The target is the bacterial potassium binding protein Kbp, or a domain of it: MALADKYGDVLGLAQQLGVKNGNWKEEGGKIHMWGTTDYQLQANQLWDKIKEHPGWENEVVADIKADKKDIFGTYTVASGDTLSKLAKRFYGDAMKYPAIFEANRDVLKDPDKIQVGQTLNIPNP

The starting design is a 64-residue helical minibinder: QSERELVRELRALIREARNMNPFSLYVQARRLLAKAKRVRLSPSGRRAIERAIRELERRARRRQ

Co-folded model of the target and the binder:
């Protein structure tokens, strides 16, 4: 169970994100995992977690699909987040933060005042 | 007793395993393994419980 132990953080994240219609197995010296996330954002979170492991290219076979395409995803604000940091993370461009602000005017009054625990809709890039 | 409580949790997980999301089953099986390390068990009891939990992880795998 060596690879399932090593990539337990990835399998745990898959549980937390609610990956559906999926499974995992160890075969041929690799850990295989597959399934469907609600949005591309969650699929990217899983890939980011995989890529944190040195040597993942030789150890992981993953097939992660996103089910819904109307937005990039939903995101729960964590400590230290700002809209510009999220725009840099999700779009590669901190200056795109107004797109996130405008998509969340129902819960955000000020782009500089987001709160830990708020769930934001992240529009497609 | 701690051992009896662990066995009850394991039996409950076995009953629910076929209806669980495989990633949820992985997480619960790993939680029980960690708990088993903290419970006083005979060496044979530990081996039997850990074997059962690992078998349970394998049963979570569903073909798609």
């Amino acid at each position: 169970m060596a690879l399932a132990d090593k990539y337990g953080d990835v399998l745990g994240l898959a549980q937390q994100l609610g990956v559906k219609n999926g499974n995992w197995k160890e075969e041929g010296g690799k850990i295989h995992m597959w399934g469907t996330t609600d949005y591309q954002l969650q699929a990217n979170q899983l890939w980011d977690k995989i890529k944190e492991h040195p040597g993942w290219e030789n150890e992981v076979v993953a097939d992660i699909k996103a089910d819904k395409k109307d937005i990039f995803g939903t995101y729960t604000v964590a400590s230290g987040d700002t809209l510009s940091k999220l725009a840099k993370r999700f779009y590669g461009d901190a200056m795109k933060y107004p797109a996130i602000f405008e998509a969340n005017r129902d819960v955000l009054k000020d782009p500089d005042k987001i709160q830990v625990g708020q769930t934001l809709n992240i529009p497609n890039p | 007793q701690s051992e009896r409580e662990l066995v009850r949790e394991l039996r409950a997980l076995i009953r629910e395993a076929r209806n669980m999301n495989p990633f949820s089953l992985y997480v619960q099986a790993r939680r029980l393994l960690a708990k088993a390390k903290r419970v006083r068990l005979s060496p044979s009891g530990r081996r039997a419980i850990e074997r059962a939990i690992r078998e349970l992880e394998r049963r979570a795998r569903r073909r798609q």

The site on Kbp joins a helical face (A4, D5, G8, L11, A14, Q15) to a loop (V19, G22) and a strand (N23, W24, K25). The binder's second helix lies across it, presenting P22, F23, Y26, V27 and R30, while its third helix reaches Kbp's M1 and the strand. All structures and outcomes here are computed predictions, untested by experiment. Changes always refer to the binder, and the starting design is the first running best.

N21D/F23Y/S24N vs. the running best: predicted to be far weaker, with no reliable pose. Beforehand, the binder's N21 hydrogen-bonds to the backbone of Kbp's V19, S24 grazes Q15, and F23 nestles among Kbp's L11, A14, Q15, V19, G22, N23 and W24. Aspartate cannot donate a hydrogen bond as asparagine does, and tyrosine brings a hydroxyl into a largely nonpolar pocket. Either could be costly.

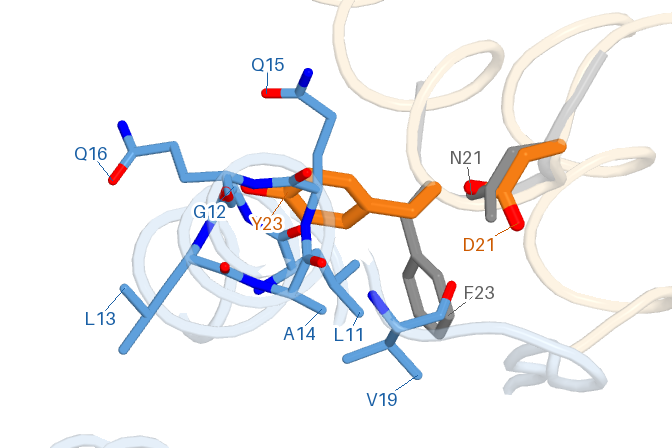
F23Y and N21D overlaid on the earlier pose near Kbp's L11, A14, Q15 and V19, with old side chains gray, new ones orange and target residues blue. Dashes in these pictures mark polar contacts in a single prediction; a bond that most other predictions lack is treated as absent in the text.

After Y26F/L56I/R61Q, the binder is predicted to gain affinity, and this mutant becomes the running best. F26 gives up the tyrosine's hydrogen bond to the backbone of Kbp's A4 but still rests on G8, L11 and W24, suggesting that the ring matters more than the hydroxyl. In the third helix, Q61 lies against Kbp's W24 and K25 as arginine did, without a positive charge beside that lysine. Position 56 makes no lasting contact either way. The credit cannot be divided.

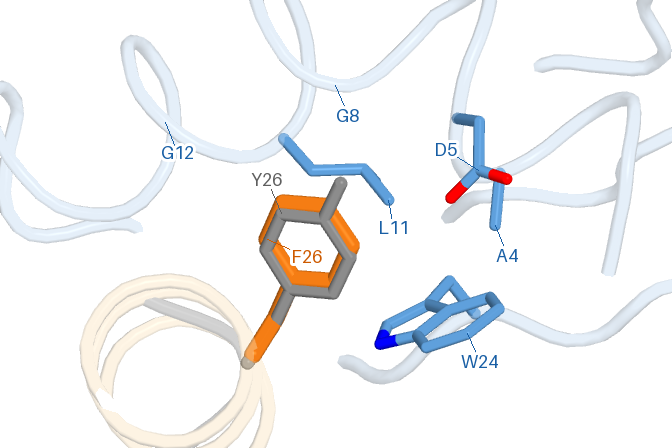
Y26F beside Kbp's A4, G8, L11 and W24.

At first look, F23L/E57T/Q61Y seems to hurt predicted binding. The smaller leucine keeps Kbp's L11, A14, Q15 and G22 but loses V19, N23 and W24. T57 drops a faint contact with M1 and W24, while Y61 keeps W24 and trades K25 for a hydrogen bond to Kbp's E26. The pose shifts: the binder's V27 and Q64 find new contacts, but its N21 loses V19, P22 loses N23 and F26 loses G8. Leucine may be too small to span the pocket.

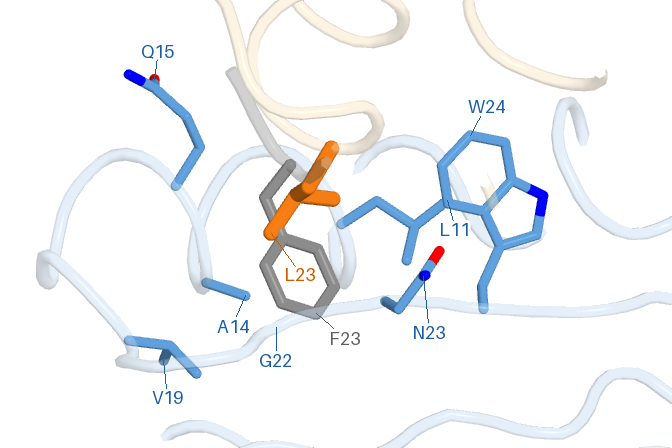
F23L among Kbp's L11, A14, Q15, V19 and W24.

F23I/F26Y/Q64S is much weaker than the running best in the model, which cannot place it with confidence. Tyrosine 26 was tolerated in the starting design, and the terminal Q64 only brushed Kbp's W34. Suspicion therefore falls on I23, whose branched side chain is a poor substitute for a flat ring reaching from L11 to W24.

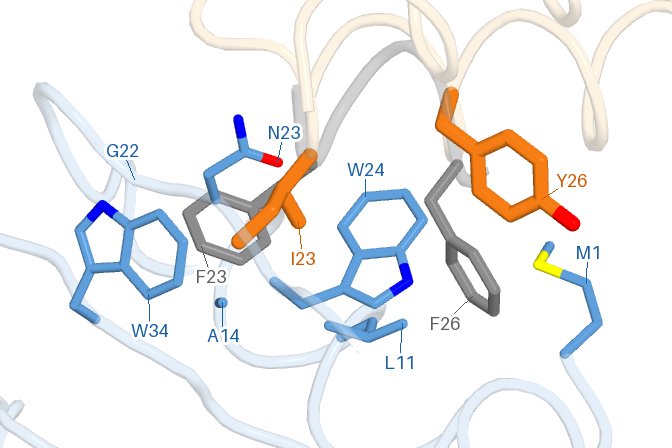
F23I and F26Y near Kbp's L11, A14, N23 and W24.

After F23M/F26M/R30L/A60Y, the binder shows a large predicted loss in affinity and no dependable pose. Flexible methionines replace both rings that meet Kbp's L11 and W24. Leucine cannot keep R30's salt bridge to Kbp's D5, and tyrosine adds bulk where the backbone of A60 bonds to N23. Too much changes to single out a cause.

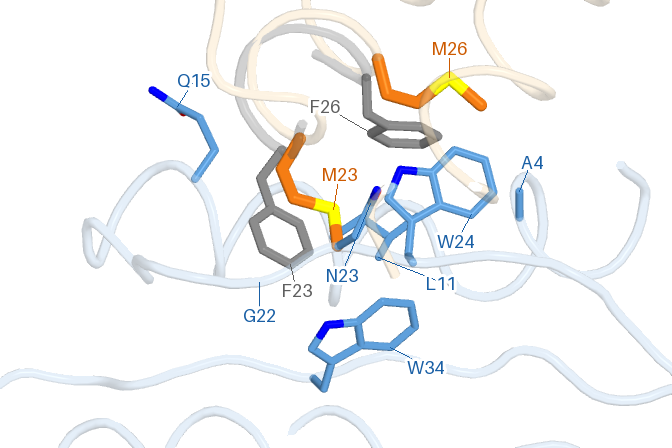
F23M and F26M overlaid on the earlier pose near Kbp's L11, Q15 and W24.

F23M/S24P/V27I appears to hurt modelled binding badly, leaving the pose uncertain. The pocket again loses its ring. Proline, replacing a serine that skimmed Kbp's Q15, constrains the start of the second helix, and isoleucine enlarges the valine resting on that same glutamine. Lost aromatic packing is a plausible cause, though not an isolated one.

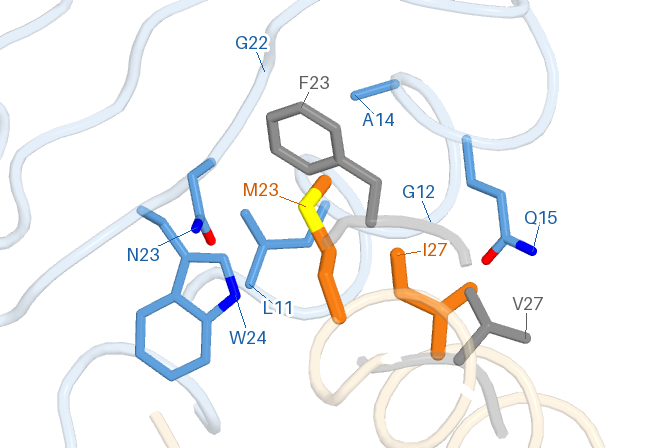
F23M and V27I near Kbp's L11, G12, Q15 and W24.

Against the running best, F23L/R54L/A60S/Q61D is predicted to be far weaker, with no settled pose. Leucine 23 still allowed a pose earlier, so the accompanying changes probably add to the damage. R54 hardly met Kbp's M1, and A60 bonded to N23 through its backbone, which serine retains. The short, charged D61, however, may cover Kbp's W24 and K25 less well than glutamine.

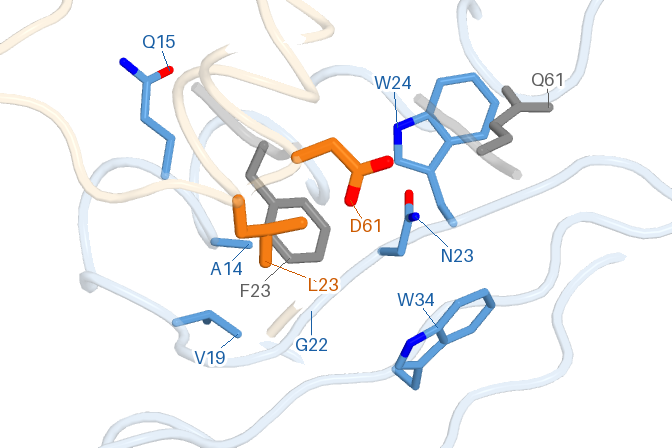
F23L and Q61D near Kbp's Q15, V19, N23 and W24.

After I14R/R38A/A52G/R59E, predicted affinity falls sharply and no trustworthy pose remains. None of these positions was in steady contact with Kbp, so the interface offers no explanation. A charge replacing I14 in the first helix, or a glycine within the third, may destabilize the binder's own fold.

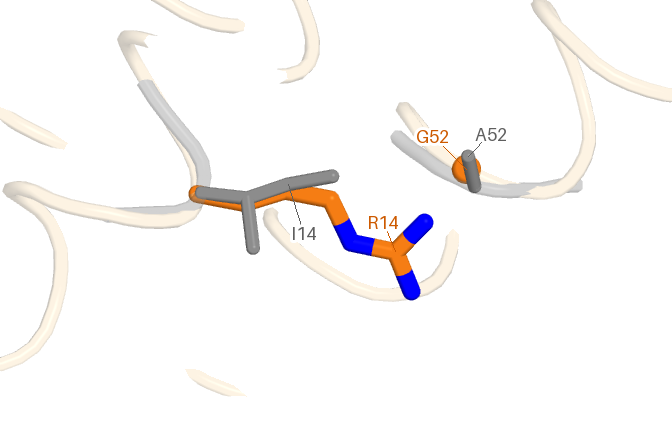
I14R and A52G overlaid on the earlier pose, with no target residue close enough to draw.

S24T/R54M/A60H seems to help binding in the model, and becomes the running best. The changed residues themselves gain little: T24 skims Kbp's Q15 as serine did, M54 loses arginine's faint touch on M1, and H60 only brushes N23, where alanine made a backbone hydrogen bond. Nearby, however, the binder's Q61 gains a hydrogen bond to the backbone of W24, and Q64 settles against N23. The end of the third helix may now sit better along the strand.

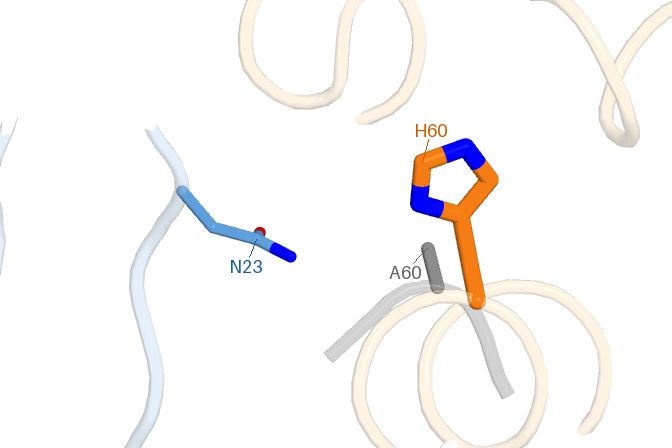
A60H beside Kbp's N23.

P22K/R30Y/Q64H vs. the running best: far weaker by prediction, and without a credible pose. The binder's P22 and Q64 both lay against Kbp's N23, and R30 paired with D5. Tyrosine cannot make that salt bridge, and a long, charged lysine may fit poorly where the second helix begins, close to the strand.

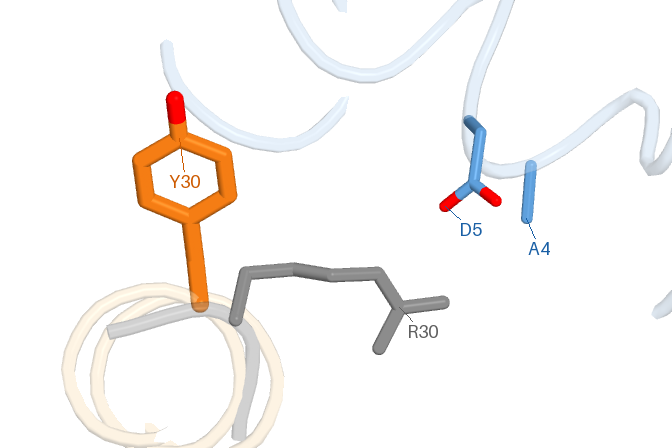
R30Y overlaid on the earlier pose near Kbp's A4 and D5.

After F26P/E57R/Q64E, the model predicts a steep loss in affinity and finds no convincing pose. Proline removes a ring that covered Kbp's A4, G8, L11 and W24, and probably distorts the second helix as well. That is the likeliest cause, although the charge also changes at 57, against W24, and at 64, against N23.

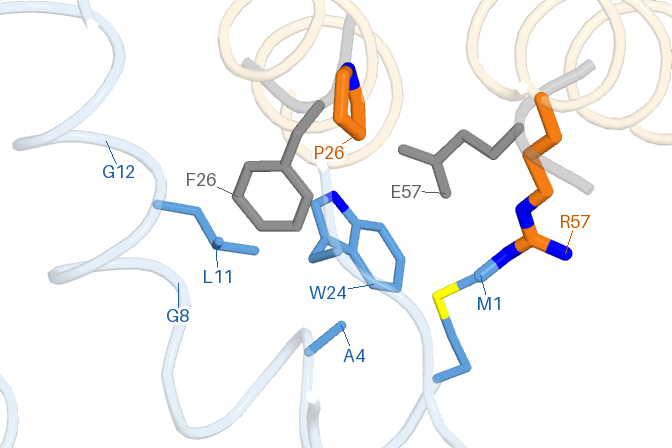
F26P and E57R near Kbp's M1, G8, L11 and W24.

R30Q/R38A/E57Y looks neutral for predicted binding, so it is not carried forward. Glutamine reduces the salt bridge with Kbp's D5 to a glancing contact. Y57 covers M1 as well as the W24 that glutamate touched, and the binder's M54 also reaches M1. Added nonpolar packing may offset the lost ion pair, or both may matter little. Position 38 stays clear of the target.

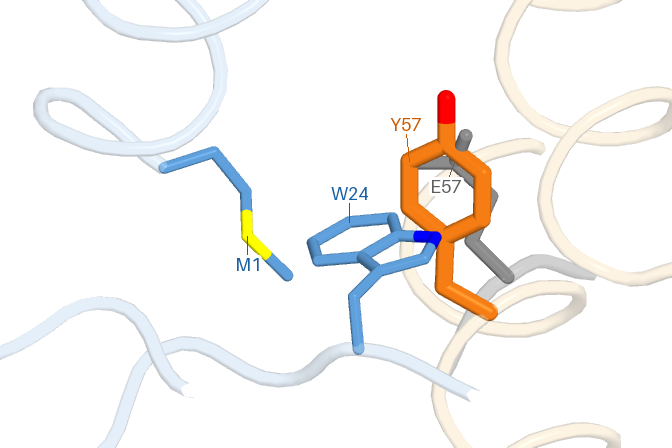
E57Y beside Kbp's M1 and W24.

Compared with the running best, N21S/P22S/V27I/Q61D is predicted to be much weaker, its pose unresolved. Serine 21 may be too short to reach the backbone of Kbp's V19, while the changes at 22 and 27 alter the packing on N23 and Q15. Aspartate 61 lacks both the length and the amide of the glutamine that bonded to W24's backbone and lay along W24 and K25.

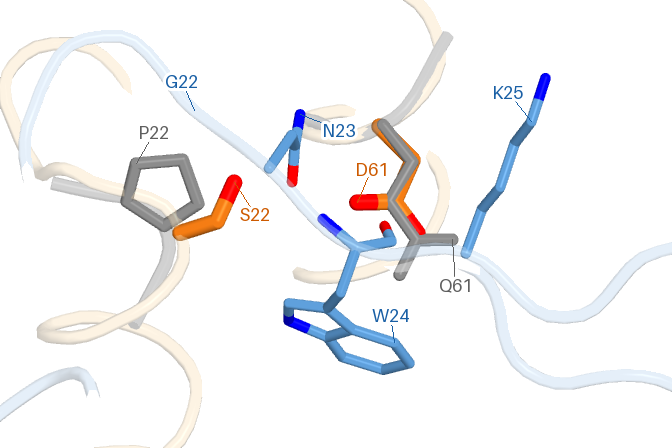
Q61D and P22S overlaid on the earlier pose near Kbp's G22, N23, W24 and K25.

After P22I/F23W/F26M, the binder suffers a large computed loss in affinity and has no reliable pose. Tryptophan keeps position 23 aromatic but may overfill the pocket between Kbp's L11, V19 and W24. Isoleucine also adds bulk beside N23, and methionine removes the ring over G8, so the tryptophan cannot be blamed alone.

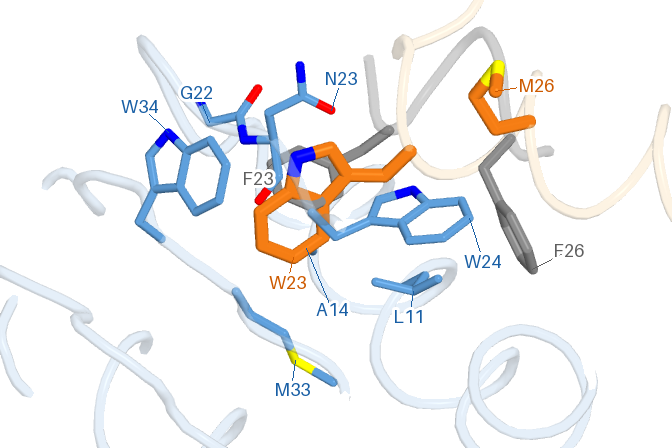
F23W and F26M near Kbp's L11, A14, N23 and W24.

F26H/V27E/Q64R seems to hurt predicted binding severely, and the model cannot position it. Histidine offers a smaller, more polar ring to Kbp's G8, L11 and W24. Charges replace the valine on Q15 and the glutamine on N23. The second helix probably needs a more hydrophobic face than this.

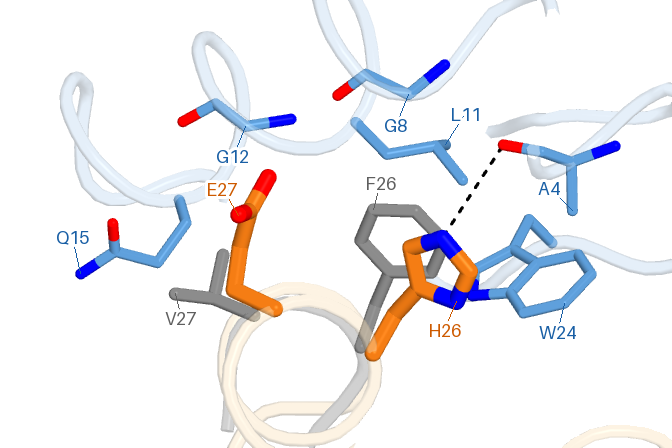
F26H and V27E near Kbp's G8, L11, Q15 and W24.

V7I/P22G/A29G/E57Y vs. the running best: predicted stronger, and carried forward. Where proline rested on Kbp's N23, the binder's G22 makes a backbone hydrogen bond to W24, plausibly because glycine has the free amide NH that proline lacks and leaves room for a close approach. Y57 lies on W24 as glutamate did, but with an aromatic face. The binder's M54 gains M1 and H60 hydrogen-bonds to N23, while F26 loses A4 and R30 loses its salt bridge to D5. Positions 7 and 29 make no steady contact, and no change is tested alone.

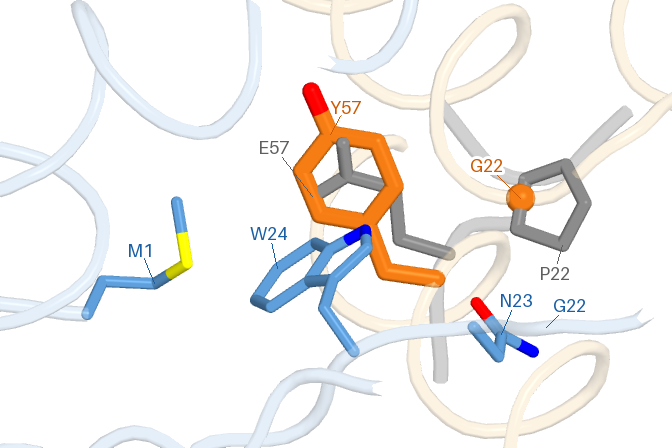
P22G and E57Y near Kbp's M1, G22, N23 and W24.

This mutant is the best overall, with a confidently modelled interface and predicted binding far stronger than at the start. It carries V7I/P22G/S24T/Y26F/A29G/R54M/L56I/E57Y/A60H/R61Q: QSERELIRELRALIREARNMNGFTLFVQGRRLLAKAKRVRLSPSGRRAIERAIMEIYRRHQRRQ

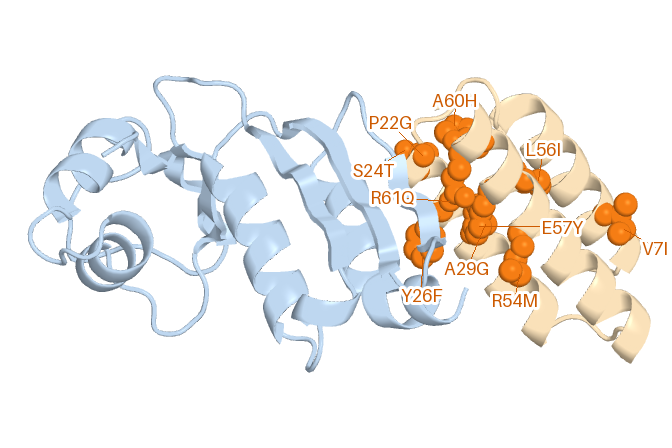
The final complex, with Kbp pale blue, the binder pale orange and side chains that differ from the start as orange spheres.

The predictions favor a binder built around two rings. Phenylalanine 23 fills the pocket formed by Kbp's L11, A14, Q15, V19, N23 and W24, and every mutant replacing it fares worse, though always with other changes. Phenylalanine 26 covers G8, L11 and W24, with tyrosine tolerated, and the small, nonpolar V27 rests on Q15.

Around this core, the models favor hydrogen bonds to Kbp's loop and strand: asparagine 21 to the backbone of V19, glycine 22 and glutamine 61 to the backbone of W24, and histidine 60 to N23. Methionine 54 on M1, tyrosine 57 on W24 and glutamine 64 on N23 complete the packing, while the salt bridge to D5 appears dispensable. On the evidence of combined changes, the predictions argue against bulky residues at 22, methionine, proline or histidine at 26, charge at 27, aspartate at 61, and changes likely to unsettle the binder's own fold.